Redesigning a minibinder for a bacterial GxxExxY protein

The target is a bacterial GxxExxY protein: MTYQGREYVVRRKDLLYPELSFKINGVLIEVFKQLGGGHRESYYQKGVAAGLTKEALKFEEQYYVPLKCFDSMVGKYYLDFLIDDKIVLELKRGQFVSAQVIAQTKQYLVALNLKLAIVACFTHSGVVIKRVINEY

The starting design is a 76-residue minibinder: QDDDDFDAFKIRPYNDDDGILVLEISDEDGELIFVFRLDKDGKVTFRPANPDIVEKYKDELDFLIDIAPWVLKRLR

In silico complex, binder last:
């Protein structure tokens, strides 16, 4: 890969799960290339599941996360995907990944003691990708 | 840590009129920042939207340089 006569090589530094996350990003981009924008979120979810399967990745859909207070269940969440027991993947429709979504995704990582989530927003003109890190 | 906590970016994949596979990368404001291309010979090149963008987005560029060839070759 070349820019201004300089040859660039792959330089993964301090990335969490680099090969796994590259495969996930590839699935996300391929899903957008095939479907374009404007579809229901559930159609993107099915497309991503098909892509993860094509990549032979282990994943769980609608991963259950209980919320407890005083040892009582007060709520529950379902993550779109947990991939290889390592990466949370959340799919959105809209135009951008909001600060509220990022903050909520960080809470999921803390609750599950996981390090990395990917939030993908399927827009009309492309897929927005945000990596969300649990630094604790 | 800043190494893996980048700003969000938008990726638009398409084939141009000559069949070259392209990834256009835009920032949070929707402004084009990088273009990656996979030519017919399998060579990946990239171009910043302007010269100043490389330094401004150097951490994002380091990430994209890792991912774009991988993605482009799989999309082909």
């Amino acid at each position: 890969m070349t820019y201004q006569g300089r040859e660039y090589v792959v330089r993964r530094k301090d990335l969490l799960y680099p090969e796994l996350s590259f495969k996930i990003n590839g699935v996300l981009i391929e899903v957008f290339k095939q479907l374009g924008g404007g579809h229901r979120e559930s159609y993107y979810q099915k497309g991503v599941a098909a892509g993860l399967t094509k990549e032979a990745l282990k994943f769980e859909e609608q991963y259950y996360v209980p919320l407890k207070c005083f040892d009582s269940m007060v709520g529950k969440y379902y993550l779109d995907f947990l991939i290889d027991d390592k990466i949370v993947l959340e799919l959105k429709r809209g135009q951008f990944v909001s600060a509220q979504v990022i903050a909520q995704t960080k809470q999921y990582l803390v609750a599950l003691n996981l390090k990395l989530a990917i939030v993908a927003c399927f827009t009309h003109s492309g897929v927005v990708i945000k990596r969300v890190i649990n630094e604790y | 840590q800043d190494d893996d906590d980048f700003d969000a970016f938008k990726i638009r994949p398409y084939n141009d009129d000559d069949g070259i596979l392209v990834l256009e990368i835009s920032d949070e404001d929707g402004e084009l920042i990088f273009v990656f291309r996979l030519d017919k010979d399998g060579k990946v090149t990239f171009r910043p939207a302007n010269p100043d963008i490389v330094e401004k987005y150097k951490d994002e560029l380091d990430f994209l340089i890792d991912i774009a060839p991988w993605v482009l070759k799989r999309l082909r």

All the structures and binding effects described here come from computation, and none has been measured.

Is F6L/V44I/W70Y a neutral change for predicted binding? No, it is beneficial, and this candidate becomes the working design. In the binder's helix, the smaller ring of Y70 rests on target F22, where tryptophan lay against K23. Loop residue L6 keeps its backbone hydrogen bond to target K130 but leaves R131, and I44 still touches target M1. Binder D62 also gains a salt bridge to target R11. The aromatic pairing may help, though no substitution can be credited alone.

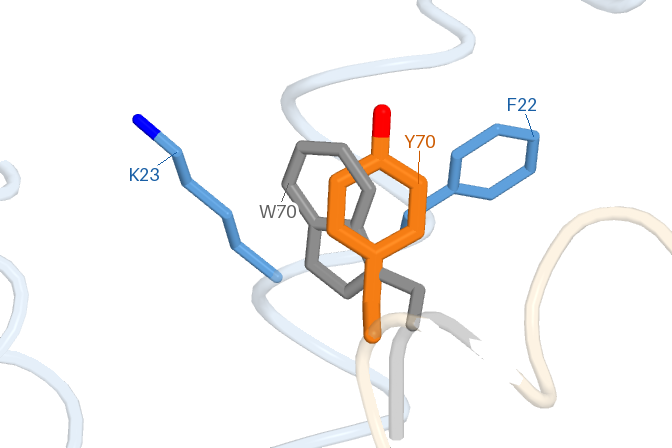
W70Y beside target F22 and K23, with the old side chain in gray, the new one in orange and target residues in blue. Only one of the repeated predictions is pictured each time, with dashes for its possible hydrogen bonds; the text counts only contacts that most of the models share.

Does N15T/K58Y improve predicted binding? No, it makes it worse. On the binder's first strand, N15 hydrogen-bonds to target K33, which the shorter threonine hardly reaches. Helix position 58 has no lasting contact as either residue, but the salt bridge from binder D62 to target R11 disappears. The lost polar links are a plausible cause.

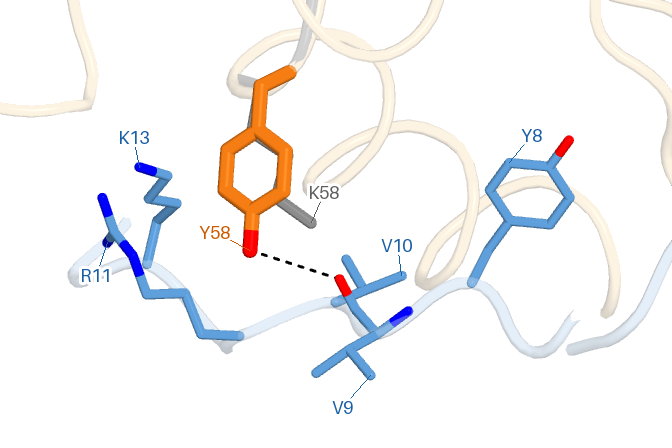
K58Y near target Y8, V10, R11 and K13.

Would L6Y/R12Q/D66Y be a gain or a loss in the model? A loss. Y6 adds a hydrogen bond to target R12 and leans on R131. Helix residue Y66 spreads from target F22 onto L15 and P18, while Q12 touches target S125 just as arginine does. The added contacts do not explain the decline.

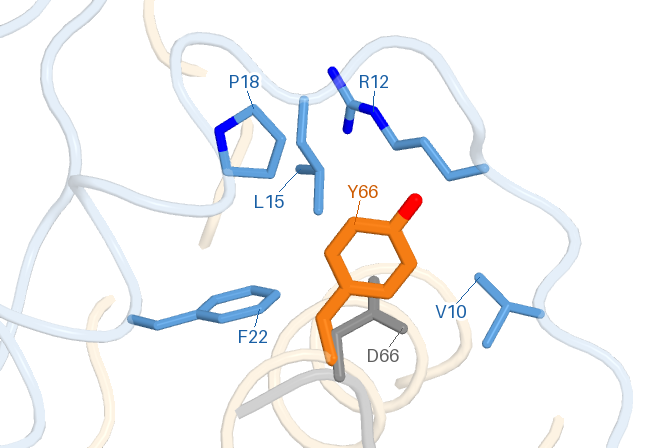
D66Y with target L15, P18 and F22.

Is D4N/R76Q bad news for predicted binding? No, it improves, and both substitutions join the working design. In the binder's opening loop, N4 trades aspartate's salt bridge with target R131 for a hydrogen bond, and it now bonds to the backbone of target D14 as well as L16. An amide can donate hydrogen bonds as well as accept them, which may suit this exposed backbone. Position 76 stays off the target, though binder R74 gains a bond to the backbone of target G26.

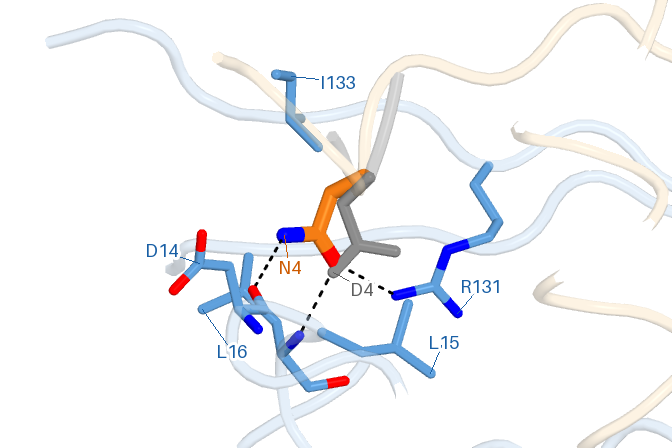
D4N among target D14, L15, L16 and R131.

What is the predicted verdict on D5N/F9Y/P13V: tighter, looser or the same? Much looser, with no reliable placement of the binder. In the working design, D5 forms a salt bridge with target K130, F9 pairs its backbone with target I129, and P13 nestles against target I29, F32 and K33. Without a trustworthy structure, there is no telling which of these gives way.

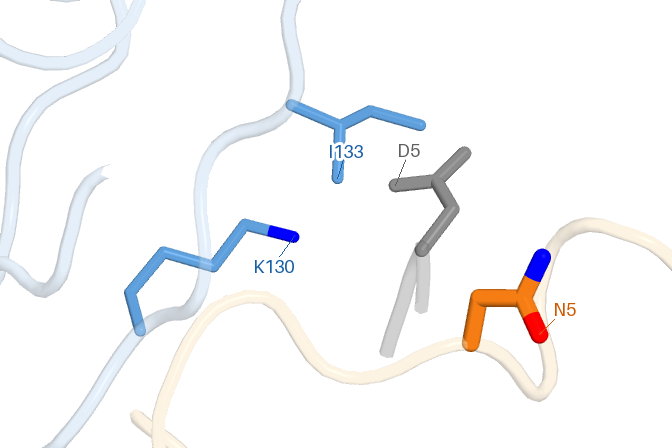
D5N near target K130 and I133, with the variant laid onto the earlier design's pose.

Does F46M/D66S help, hurt or leave predicted binding alone? It is about neutral, so the working design stands. On the binder's fourth strand, M46 keeps phenylalanine's contacts with target M1 and Y3 but misses Y8. S66 still touches target F22, without aspartate's hydrogen bond to the backbone of target R12. Neither lost contact seems essential.

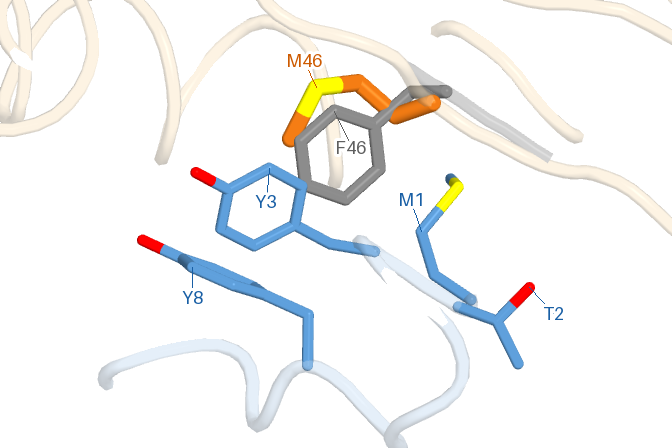
F46M beside target M1, T2, Y3 and Y8.

Is D2L/F9W neutral as far as modelled binding goes? No, it is strongly detrimental. Position 2 only grazes the target either way, and W9 preserves the backbone pairing with target I129. The opening loop rearranges, however: N4 loses its hold on target D14, L15 and L16, and binder D3 moves onto L15, L16 and R131. That exchange may be the cost, though either substitution could cause it.

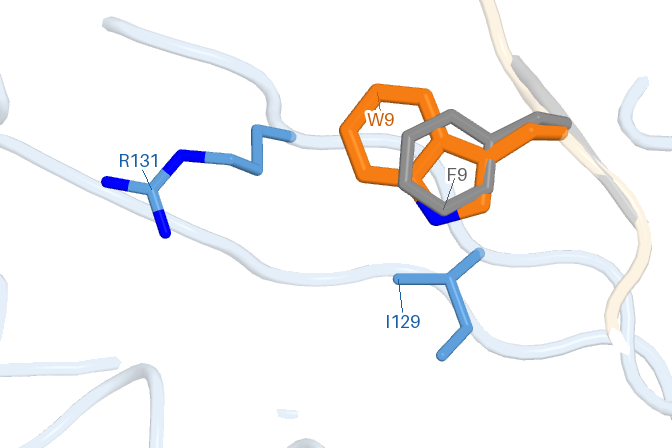
F9W next to target I129 and R131.

Is D3N/F63E expected to improve binding? No, binding is predicted to weaken. N3 gives up aspartate's salt bridge to target R12 and finds no other partner. In the helix, E63 forms a salt bridge with target R131 but abandons the packing of phenylalanine against L15. A charge may be a poor replacement for that hydrophobic cover. Binder R74 also slips off target G26 and V27.

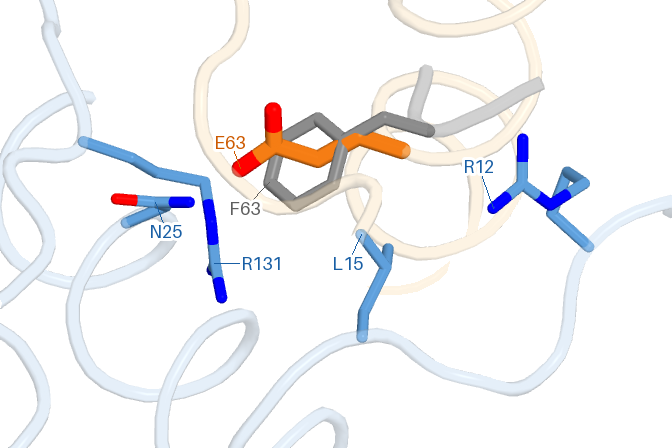
F63E with target R12, L15 and R131.

Does the model see D5N/L6P/F46M as a gain or a loss? A large loss, and the binder shifts position. N5 swaps the salt bridge with target K130 for a bond to the backbone of I133, M46 leaves the target, and N4 again releases target D14 through L16. P6 keeps the backbone bond to K130, yet its rigidity could distort the loop. F46M is tolerated alongside D66S, so it is a less likely sole cause.

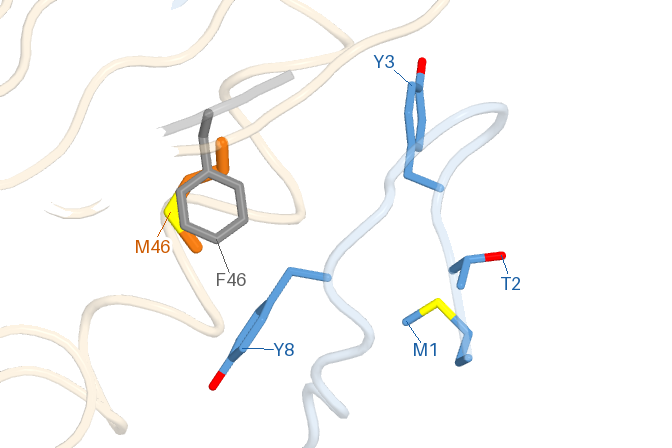
F46M near target M1, T2, Y3 and Y8.

Does F36M/L75I spell trouble for predicted binding? Yes, it suffers badly. On the third strand, M36 loses phenylalanine's contact with target M1. At the end of the helix, I75 touches target E30 and K33 just as leucine does. Binder D3 again displaces N4 from target L15 and L16, which may matter, although the contacts do not show how these substitutions bring that about.

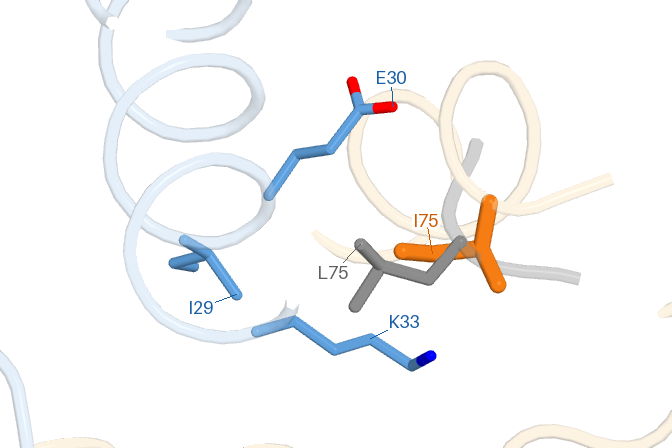
L75I beside target I29, E30 and K33.

Is binding with L6S/F9I/D62E predicted to be tighter, looser or the same? Far looser. S6 and I9 retain their backbone bonds to target K130 and I129, so those bonds alone are evidently not enough. E62 loses aspartate's contacts with target V10 and R12, while binder F63 leaves target L15 and I67 leaves N25. A less well seated helix could account for the drop.

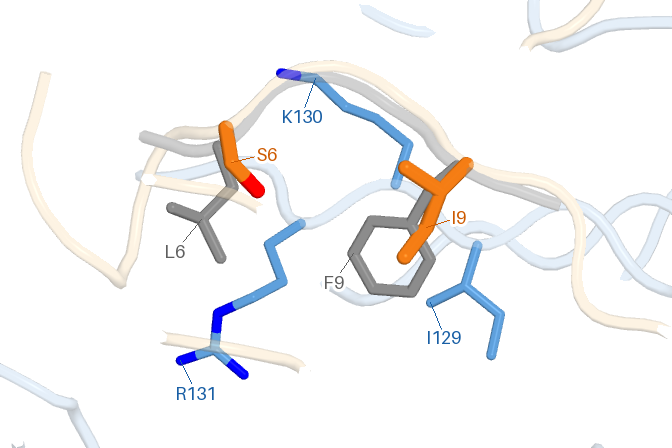
F9I and L6S alongside target I129, K130 and R131.

How does F46E/R74H/L75W rate in the prediction: helpful, harmful or neutral? Very harmful, with a shift in the pose. R74 lies across target G26 and V27 and forms salt bridges with E30 and E55, all of which the shorter, mostly uncharged histidine loses. Bulky W75 moves from target K33 toward G51, K54 and E55. E46 forsakes target M1, Y3 and Y8 for Q4. Any of these disruptions could contribute.

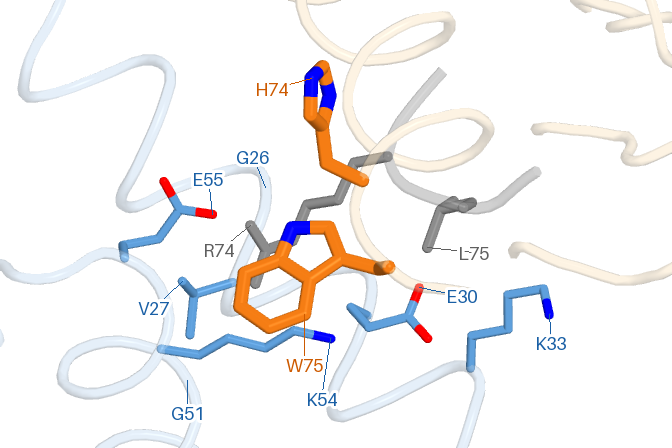
R74H and L75W with target G26, E30, K33 and E55.

Is D3P/D5N/I67L a neutral change in the model? No, it is beneficial, and all three enter the working design. P3 rests on target D14 and L15, giving up a salt bridge to R12 but removing a negative charge beside D14. N5 hydrogen-bonds to target K130 and no longer places an acid near E135. L67 keeps isoleucine's contacts with target F22 and N25, and binder F63 now reaches F22 too. Reduced repulsion is a plausible contributor. D5N also appears in two much poorer candidates, so its companions seem to matter.

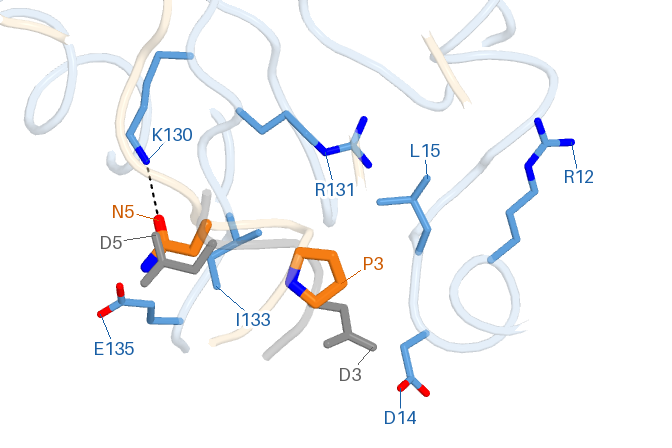
D3P and D5N near target D14, L15, K130 and E135.

Does D2E/L6A/Y70H strengthen predicted binding? No, it weakens it. E2 is clear of the target, and A6 keeps the backbone bond to target K130. H70 still touches target F22 and K23 and even adds a bond to the F22 backbone. Binder P3 loses target L15, however, and binder L21 loses K33. Thinner hydrophobic packing may outweigh the new bond.

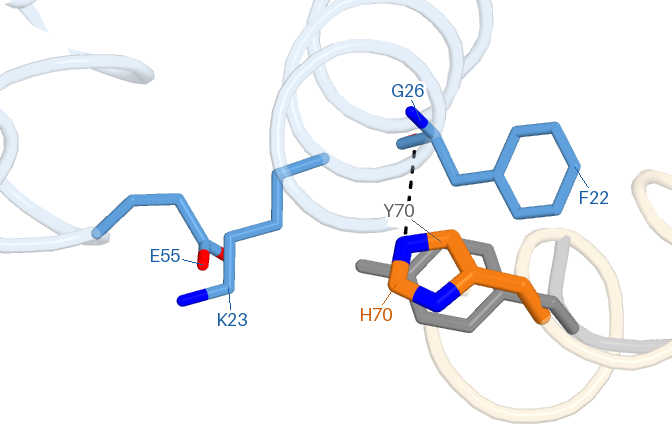
Y70H beside target F22 and K23.

Would N4P/L6F/R74L be a predicted gain or loss? A loss. P4 touches target D14 and L15 but cannot reproduce asparagine's hydrogen bonds to D14, L16 and R131. L74 still covers target G26, V27 and E55, but without the salt bridges to E30 and E55. F6 keeps the usual backbone bond. Packing alone seems a poor substitute for the polar contacts at positions 4 and 74.

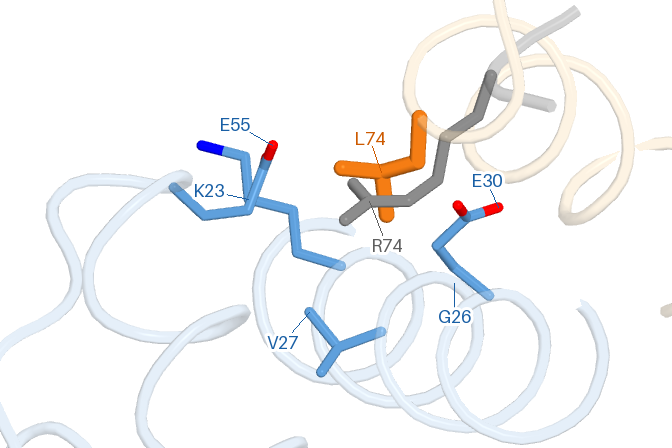
R74L with target G26, V27, E30 and E55.

Is R12Q/L67R/L75H bad news in the model? Yes, very bad: no dependable complex emerges. The replaced residues touch target S125 from position 12, F22 and N25 from position 67, and E30 and K33 from position 75. Exchanging two helix leucines for polar residues could spoil their packing, and an arginine at 67 would sit near target R131. Both ideas remain conjecture.

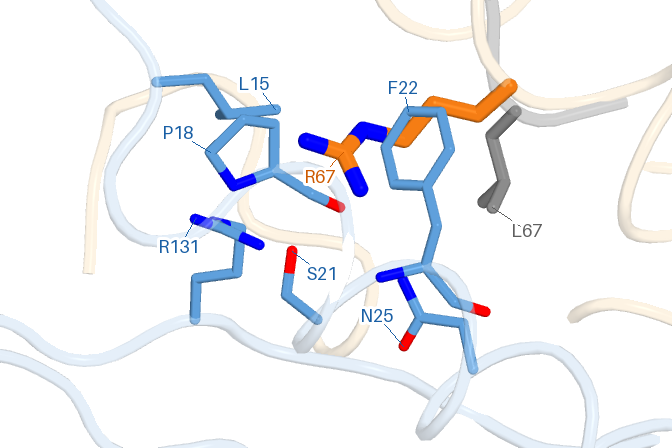
L67R near target F22, N25 and R131, with the variant laid onto the earlier design's pose.

What is the computed verdict on F9Q/D66M: tighter, looser or the same? About the same, and neither is kept. Q9 maintains the backbone pairing with target I129, so an aromatic ring is not required there. M66 extends from target F22 onto V10 and L15, while binder D62 stops packing against target R11 and bonds to Y8. The extra hydrophobic surface brings no evident net benefit.

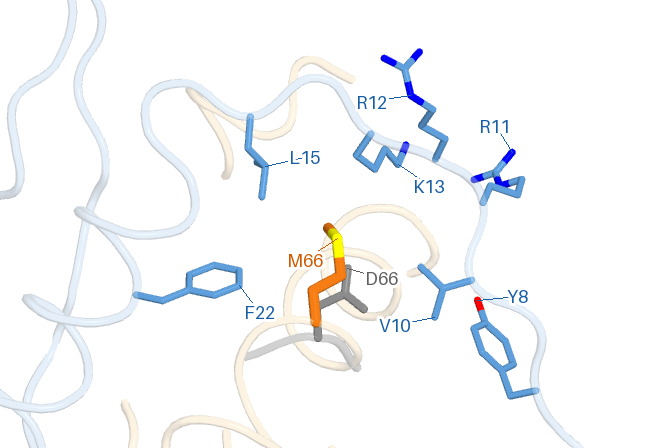
D66M among target V10, L15 and F22.

Is D66E/Y70F/L75M predicted to help, hurt or be neutral? It is roughly neutral, leaving the working design unchanged. E66 gains a salt bridge to target R12, and M75 adds target I29 to leucine's contacts. F70 keeps target F22 and K23, suggesting that the tyrosine hydroxyl is dispensable. Binder R74 loses target G26 and sits near the like-charged K23, so gains and losses may cancel.

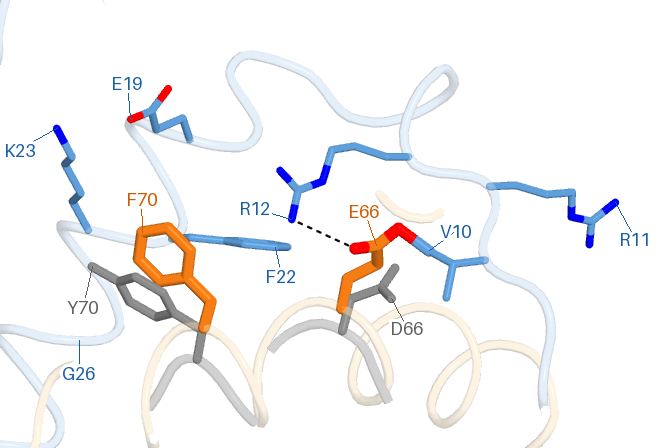
D66E and Y70F with target R12, F22 and K23.

Is P13L/L67M neutral for predicted binding? No, it is severely detrimental, and the binder has no convincing position on the target. P13 otherwise fits against target I29, F32 and K33, and L67 against F22 and N25. Both replacements of P13 end this way, hinting that its compact ring matters, but neither is tested alone.

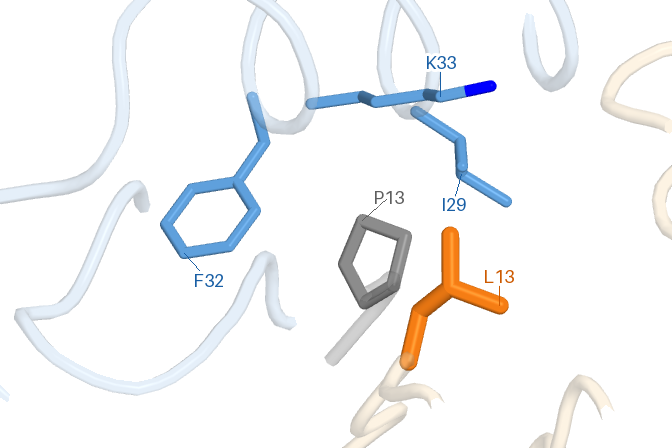
P13L beside target I29, F32 and K33.

The best design overall carries D3P/D4N/D5N/F6L/V44I/I67L/W70Y/R76Q. It is predicted to bind far better than the start, with a confidently modelled interface.

Its sequence is: QDPNNLDAFKIRPYNDDDGILVLEISDEDGELIFVFRLDKDGKITFRPANPDIVEKYKDELDFLIDLAPYVLKRLQ

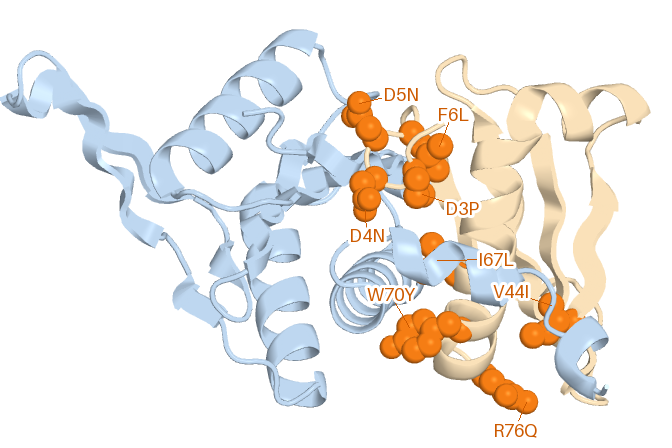
The final complex, with the target in pale blue, the binder in pale orange and side chains that differ from the start as orange spheres.

The predictions favor an opening loop with no charge at binder positions 3 to 5: proline against target D14 and L15, asparagine bonding to the D14 and L16 backbone, and another asparagine meeting K130. Leucine at 6 features in every improvement. The first strand pairs with target I129 and V127 through the backbones of binder F9 and I11, then sets P13 against I29, F32 and K33, with N15 bonding to K33.

Along the binder's helix, the predictions favor hydrophobic side chains over target L15, F22 and I29: phenylalanine at 63, leucine at 67, tyrosine or phenylalanine at 70 and valine at 71. Leucine or methionine at 75 meets target E30 and K33. Charges bracket this patch, with binder D62 facing target R11 and binder R74 reaching E30 and E55. Position 66 accepts several side chains with little net change.

Since substitutions always come in groups, the warnings are inferences. The modelled results argue against replacing P13, displacing N4, removing the charge of R74, or putting charged residues at 63 and 67. Extra contacts alone are no sign of a better design against this target.